# Shaping a minibinder for CGI121

The target, the EKC/KEOPS complex subunit CGI121 from Kluyveromyces, poses a mixed chemical problem. An exposed strand edge offers backbone hydrogen bonds, while the neighboring helix and loops intersperse nonpolar patches with charged and hydroxyl groups. A binder must cover the patches without stranding the polar groups. All structures and effects described here come from a computational model and remain untested by experiment.

Target sequence: MAGIVLKYKIPQFQEYTIHVQKYNNVTNSSELRSKLAELPFAYIDSKTVISVEQLSSAIYKAILETEYNRMRTRTIHSECILSLSPSSNIGDALNRFGIKEGTTDIIVIKIIEDSNEEPYDGNASVDGDLVPVSDDEFSTSADKEIIKTVCIPCDKL

Starting 79-residue binder: GRVRPVKLRVRIDGEEREFEAKFRFDEREEGYLAFVFVYDENGDPEVYVFAKPKRDVKSFDELVRRVERELRRWLERRR

This is the structural model for those sequences.
């Protein structure tokens, strides 16, 4: 199926493999949320993302903070979630941009650093429909009122 | 900040290629991000990310030309 994985390449930071997938009609967000500390990916509430550019900016920022030893969270994945937030409050960012008990549309960010470790397989434990990653698909899931409150630099509204 | 769509034109081995890009100013870093959209053999989107600090940019046209030059070099290295 074409378009189901969005990949990022940052010529300045070539060691990162960065894949993004989107799931709709997710039924197990409560389960995912209860074990986030064990899962090695970022799980984002798709209502908070309007575009590939918004997401790309957050991923770039997270990698930049990681490369310069300026991370404020414990993992590059939680740093992505923090980087979506206009606020520097970590707990607020995770609660607002991360998945919630009833989240049905989820964005999963998989960042693999240069390593010989066995890659994590599967669909990231998500019980839902894998869909294309595109501006149209993000716009379908996004809540415009939420976007106005959390993504002021986004001119798509 | 605003997102500006731009078509980049890059000449590689005598062939001119066109790429869709979007430029965004990042207020926190005081610089521009350029997102260049490419599709791999499976039709999956791939985004190349280039960053330029504002102090290094004399005009938007010059910024675009710099990104085109860096994109060309990046694509030549991947071959």

The binder begins with its fourth strand paired to the target's edge and its third lying across the helix. Each step is compared with the baseline, the best design so far. Substitutions come in groups, so their individual roles are inferences. Residues belong to the binder unless identified as the target's.

## Step 1

Phe37→Tyr, Val49→Ile and Arg73→Glu give much higher predicted affinity and form the new baseline. In the fourth strand, Ile49 keeps valine's contacts and also reaches target Tyr8 and Ser56, probably filling the space between strand and helix better. In the third strand, Tyr37 leaves target Val52, touches target Met1 and hydrogen-bonds to target Glu53, a natural partner for a hydroxyl. Helix position 73 stays outside the interface.

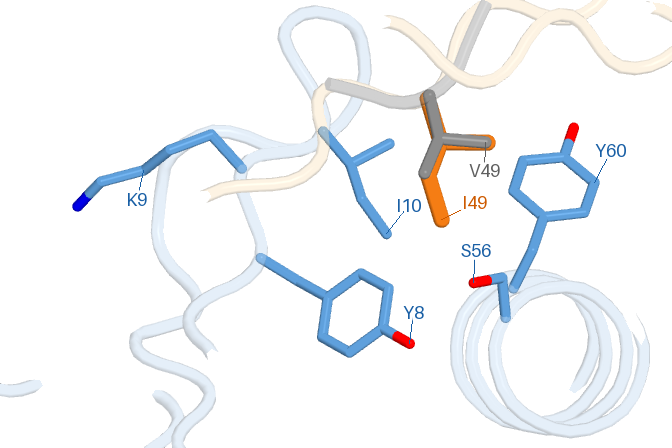
Val49→Ile near target Tyr8, Ile10, Ser56 and Tyr60, with the old side chain gray, the new one orange and target residues blue. The close-ups each come from a single predicted structure, whose polar contacts are dashed; some don't hold up in repeat predictions, and the text doesn't count them.

## Step 2

Lys22→Tyr, Arg28→His and Leu33→Phe are predicted to be strongly deleterious, so the baseline stands. Lys22, in the second strand, forms salt bridges with target Glu53 and Asp135; neutral tyrosine only grazes Glu53. That lost charge pairing is a plausible cause, since Phe33 retains leucine's contacts and loop position 28 has no lasting partner either way.

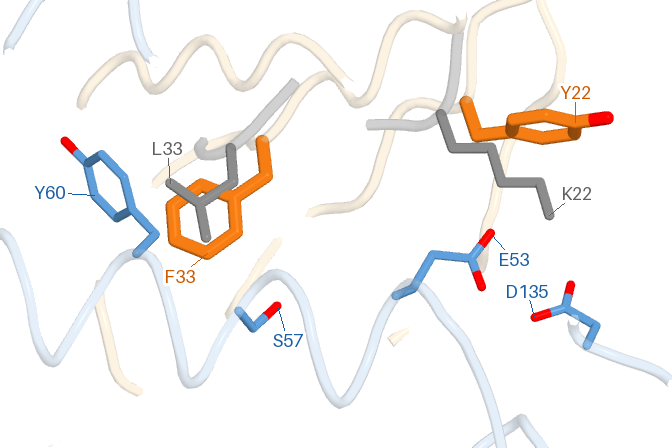
Leu33→Phe and Lys22→Tyr with target Glu53, Ser57, Tyr60 and Asp135.

## Step 3

With Tyr37→Phe, Asp40→Lys and Glu46→Lys, predicted affinity is far lower, and none is kept. Phe37 returns to target Val52, giving up the hydrogen bond to Glu53. Asp40 and Glu46 both engage target Lys7, but their replacements make little or no contact, perhaps because like charges repel.

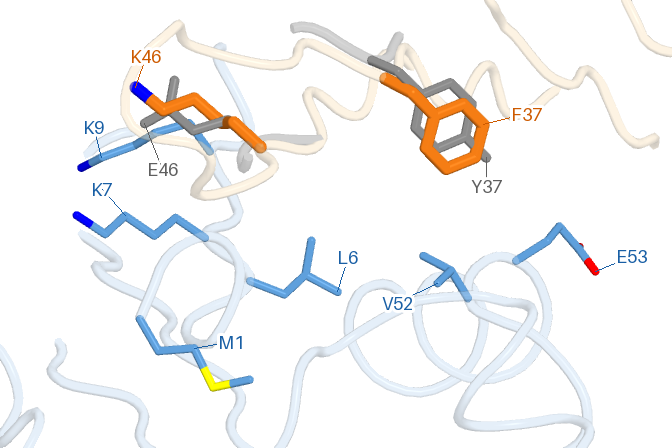
Glu46→Lys and Tyr37→Phe near target Lys7, Val52 and Glu53.

## Step 4

Arg28→Ala, Leu33→Ala, Ile49→Val and Arg78→Lys are expected to reduce affinity sharply and are discarded. Ala33 cannot reach target Ser57 and Tyr60 as leucine does, and Val49 loses target Tyr8, Ile10 and Ser56. Thinner packing around the target helix seems to outweigh any relief from removing Arg78's positive charge near target Lys9.

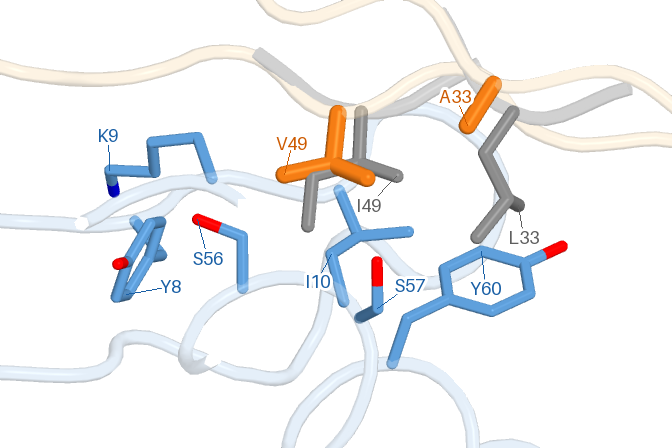
Ile49→Val and Leu33→Ala beside target Tyr8, Ile10, Ser57 and Tyr60.

## Step 5

Phe35→Tyr, Asp40→Tyr, Pro45→Tyr and Ile49→Phe lower predicted affinity greatly, leaving the baseline unchanged. Tyr35 gains a hydrogen bond to target Ser57, and Tyr45 gains others to the backbone of target Val5 and Val133. However, Asp40's salt bridge disappears, Phe49 loses target Tyr8 and Ser56, and Leu33 leaves the helix. The added bulk may disturb the overall fit.

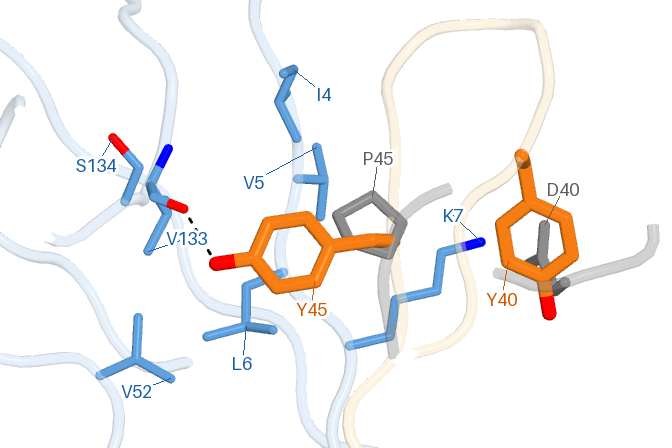
Pro45→Tyr and Asp40→Tyr near target Val5, Leu6, Lys7 and Val133.

## Step 6

Tyr39→His, Glu46→Ala, Val47→Ala and Tyr48→Phe are predicted to be highly deleterious and are dropped. The model cannot place this variant reliably, so its contacts are unknown. In the baseline, Glu46, Val47 and Tyr48 lie along target Lys7, Tyr8 and Lys9. Alanine offers less surface and favors strands less than valine, which could weaken this pairing.

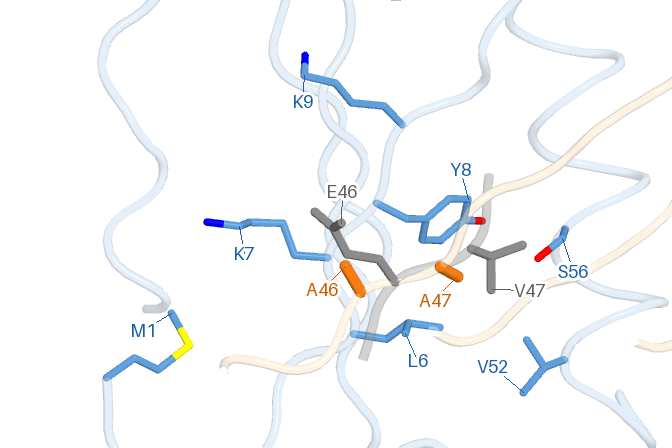
Val47→Ala and Glu46→Ala along target Lys7, Tyr8 and Lys9.

## Step 7

Arg2→His, Arg24→Met, Tyr39→Arg and Glu46→Leu are expected to enhance affinity, and all enter the baseline. The binder shifts position. In the N-terminal loop, His2 nestles against target Ile50, Ser51 and Cys151 and hydrogen-bonds to Ser51, a spot suited to a compact polar ring. Met24 trades a hydrogen bond with target Ser57 for contact with target Glu53. Leu46 moves from target Lys7 to nonpolar Pro11, while Arg39 has no stable partner.

Unchanged residues gain contacts too: Gly1 bonds to the backbone of target Cys154, Glu27 meets target Ile152, and Arg28 bonds to the backbone of target Ser85. These gains apparently outweigh the lost salt bridges from Asp40 and Asp44 to target Lys7.

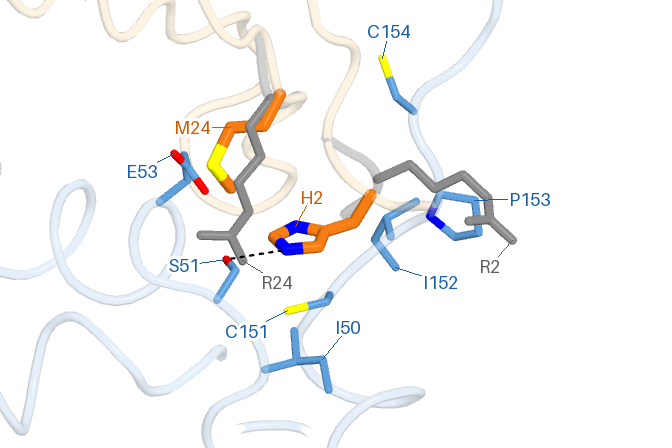
Arg2→His and Arg24→Met near target Ile50, Ser51, Glu53 and Cys151, with the old binder superimposed on the new pose.

## Step 8

After Val3→Thr, Lys22→Gly, Glu27→Pro and Leu46→Ala, predicted affinity is lower, so the baseline holds. Thr3 adds a hydrogen bond to target Glu53, but Gly22 forfeits the salt bridge there. The binder moves, taking position 27 from target Ile152 to Cys154 and position 46 from target Pro11 back to Lys7. His2 loses target Ile50 and its hydrogen bond to Ser51, which may add to the cost.

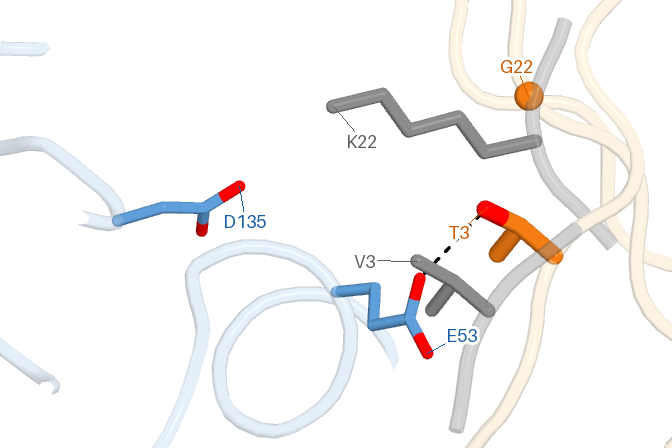
Val3→Thr and Lys22→Gly with target Glu53 and Asp135.

## Step 9

Arg28→Ala, Leu33→Pro, Tyr48→Arg and Ile49→Leu bring a large drop in predicted affinity and are rejected. No dependable arrangement emerges. Alanine cannot reproduce Arg28's hydrogen bonds to the backbone of target Ser83 and Ser85, and proline may distort the third strand. Tyr48's contacts with target Pro11 and Gln12 are also at risk.

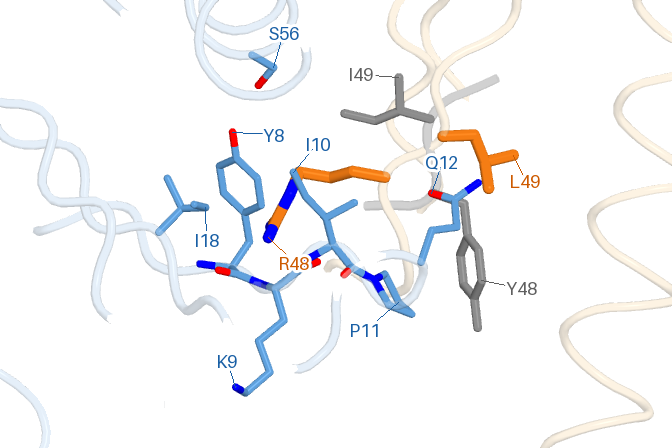
Tyr48→Arg and Ile49→Leu near target Ile10, Pro11 and Gln12, overlaid on the baseline pose.

## Step 10

His2→Leu, Arg4→Ile and Arg28→His are expected to reduce affinity severely and are not retained. The binder's placement becomes uncertain. Leucine's side chain cannot hydrogen-bond to target Ser51, isoleucine alters the first strand's contact with target Cys154, and histidine may be too short to replace Arg28.

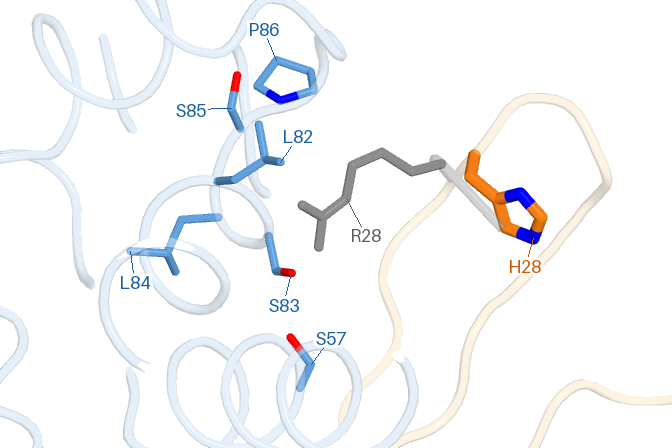
Arg28→His beside target Ser83, Leu84, Ser85 and Pro86, overlaid on the baseline pose.

## Step 11

Predicted affinity with Tyr32→Val, Phe35→His and Ser59→Val is much lower, and the baseline remains. The model finds no convincing complex. In the baseline's third strand, Tyr32 touches target Leu157 and Phe35 covers target Glu53, Ser56 and Ser57. Smaller replacements may cover these surfaces poorly. Ser59 has no direct contact to lose.

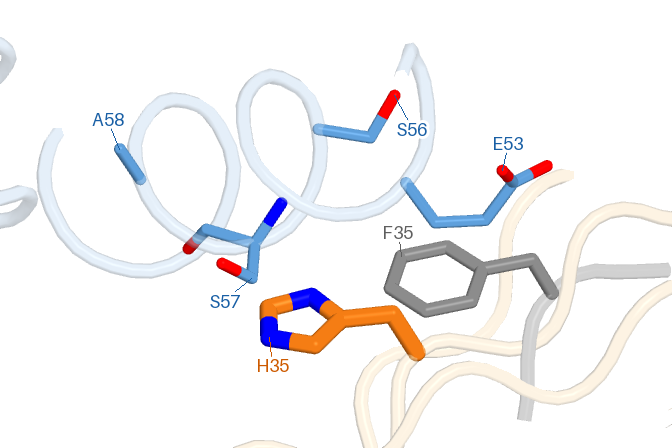
Phe35→His against target Glu53, Ser56 and Ser57, overlaid on the baseline pose.

## Step 12

His2→Ile, Lys22→Ser and Phe35→Lys are predicted to be very deleterious and are set aside. With the pose unresolved, only the baseline offers clues: these changes remove the side chains that hydrogen-bond to target Ser51, pair with the charge of target Glu53 and lay a ring over the helix.

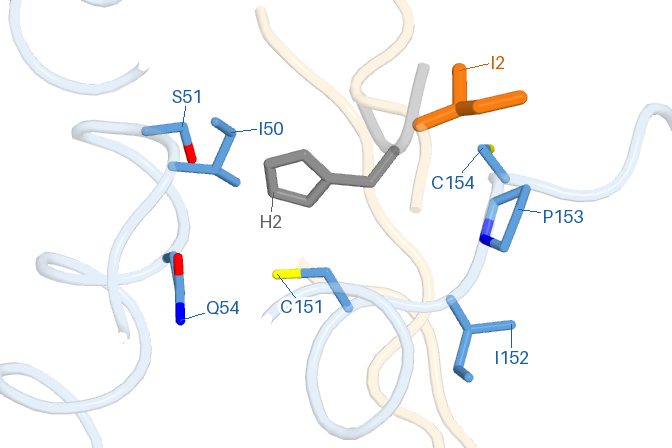
His2→Ile near target Ile50, Ser51 and Cys151, overlaid on the baseline pose.

## Step 13

Glu27→Ile, Leu46→Tyr, Val47→Gln and Val57→Phe give far lower predicted affinity and are not adopted. Gln47 gains a hydrogen bond to target Ser56, but the binder shifts. Tyr46 lies against target Lys7 and Lys9 instead of Pro11, and Ile27 loses target Ile152. As in step 8, Asp40 regains its salt bridge while Gly1 and His2 lose their hydrogen bonds, apparently a poor exchange.

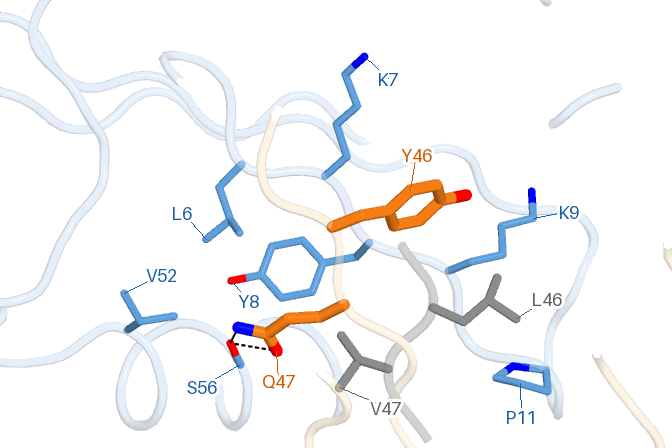
Val47→Gln and Leu46→Tyr near target Lys7, Lys9, Pro11 and Ser56.

## Step 14

Leu46→Met, Val47→Pro and Phe50→Lys are expected to reduce affinity, so the baseline is kept. Met46 still touches target Pro11, and position 50 only brushes target Gln12 either way. Pro47 stays against target Tyr8 but has no backbone NH. Both it and Pro45 lose backbone bonding to target Lys9, which probably loosens the strand pairing.

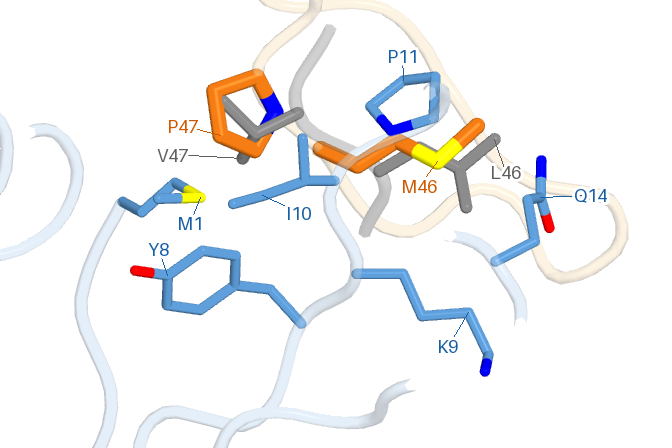
Val47→Pro and Leu46→Met beside target Tyr8, Lys9 and Pro11.

## Step 15

Met24→Ala, Glu29→Thr, Tyr37→Leu and Ile49→Pro are predicted to be strongly deleterious and go no further. The binding geometry cannot be established. The changes strip away the side chains of Met24 and Tyr37 at target Glu53, remove Glu29's charge opposite target Lys61, and put another proline in the pairing strand. Any could contribute.

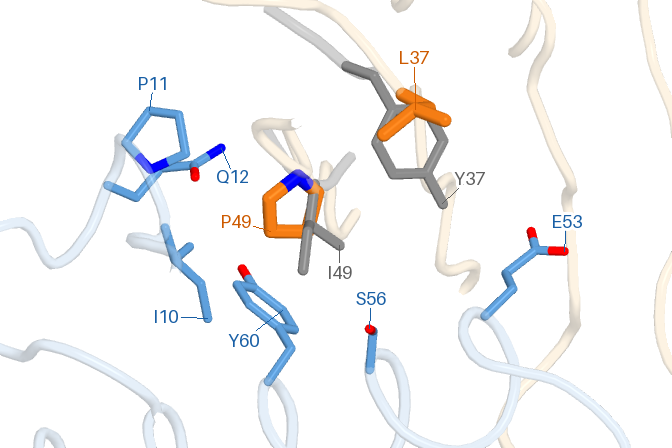
Ile49→Pro and Tyr37→Leu near target Ile10, Gln12, Glu53 and Tyr60.

## Step 16

With Gly1→Met, Leu33→Gly, Ile49→Met and Phe60→Tyr, predicted affinity falls steeply, and the baseline stays. No trustworthy pose is found. Leu33 and Ile49 share target Tyr60; glycine removes one side chain, and flexible methionine may fit less snugly than the other. Gly1's backbone bond and Phe60's contact with target Leu157 could also suffer.

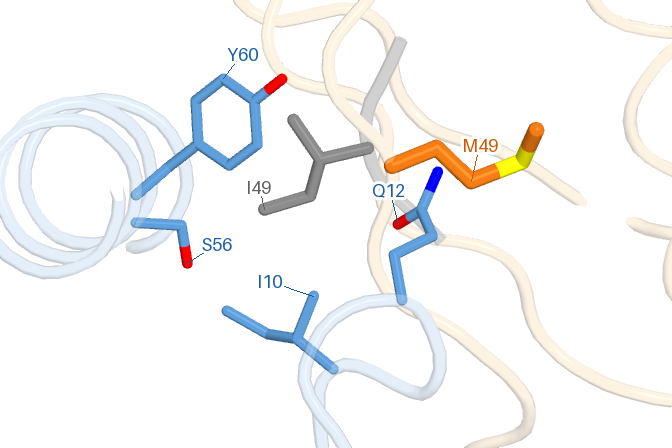
Ile49→Met near target Ile10, Gln12, Ser56 and Tyr60, overlaid on the baseline pose.

## The resulting design

The best design overall comes from step 7 and carries the substitutions of steps 1 and 7. Its interface is modelled with confidence, and its predicted affinity is much higher than the starting binder's.

Final sequence: GHVRPVKLRVRIDGEEREFEAKFMFDEREEGYLAFVYVRDENGDPLVYIFAKPKRDVKSFDELVRRVERELREWLERRR

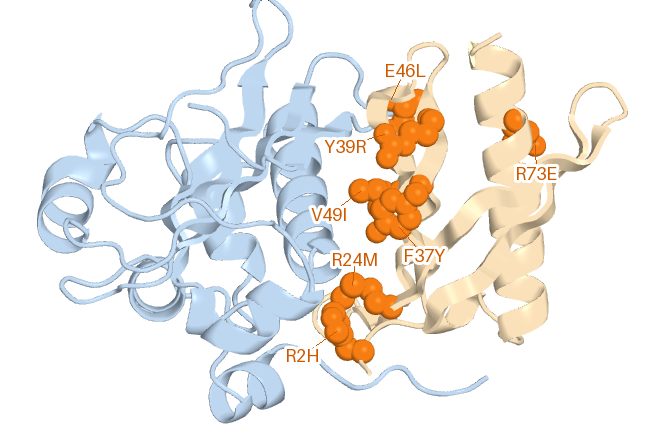
The whole final complex, with the target pale blue, the binder pale orange and side chains that differ from the start as orange spheres.

## What this target wants

The predictions favor an intact paired strand with nonpolar side chains: Val47 against target Tyr8, Leu46 and Tyr48 at target Pro11, and branched Ile49 between target Ile10 and Tyr60. Across the helix, they favor Leu33 and aromatic Phe35.

Charged target residues appear to need complementary partners. Target Glu53 takes positive Lys22 and the hydroxyl of Tyr37, with Met24 alongside, while target Lys61 takes negative Glu29. At the loops, the predictions favor a polar ring, His2, by target Ser51 and a long hydrogen-bond donor, Arg28, at the backbone of target Ser83 and Ser85.

They disfavor proline at positions 33, 47 and 49, trimmed packing side chains, loss of Lys22's charge, and extra hydrogen bonds gained at the expense of overall fit. No substitution is tested alone, so these preferences are best supported as combinations.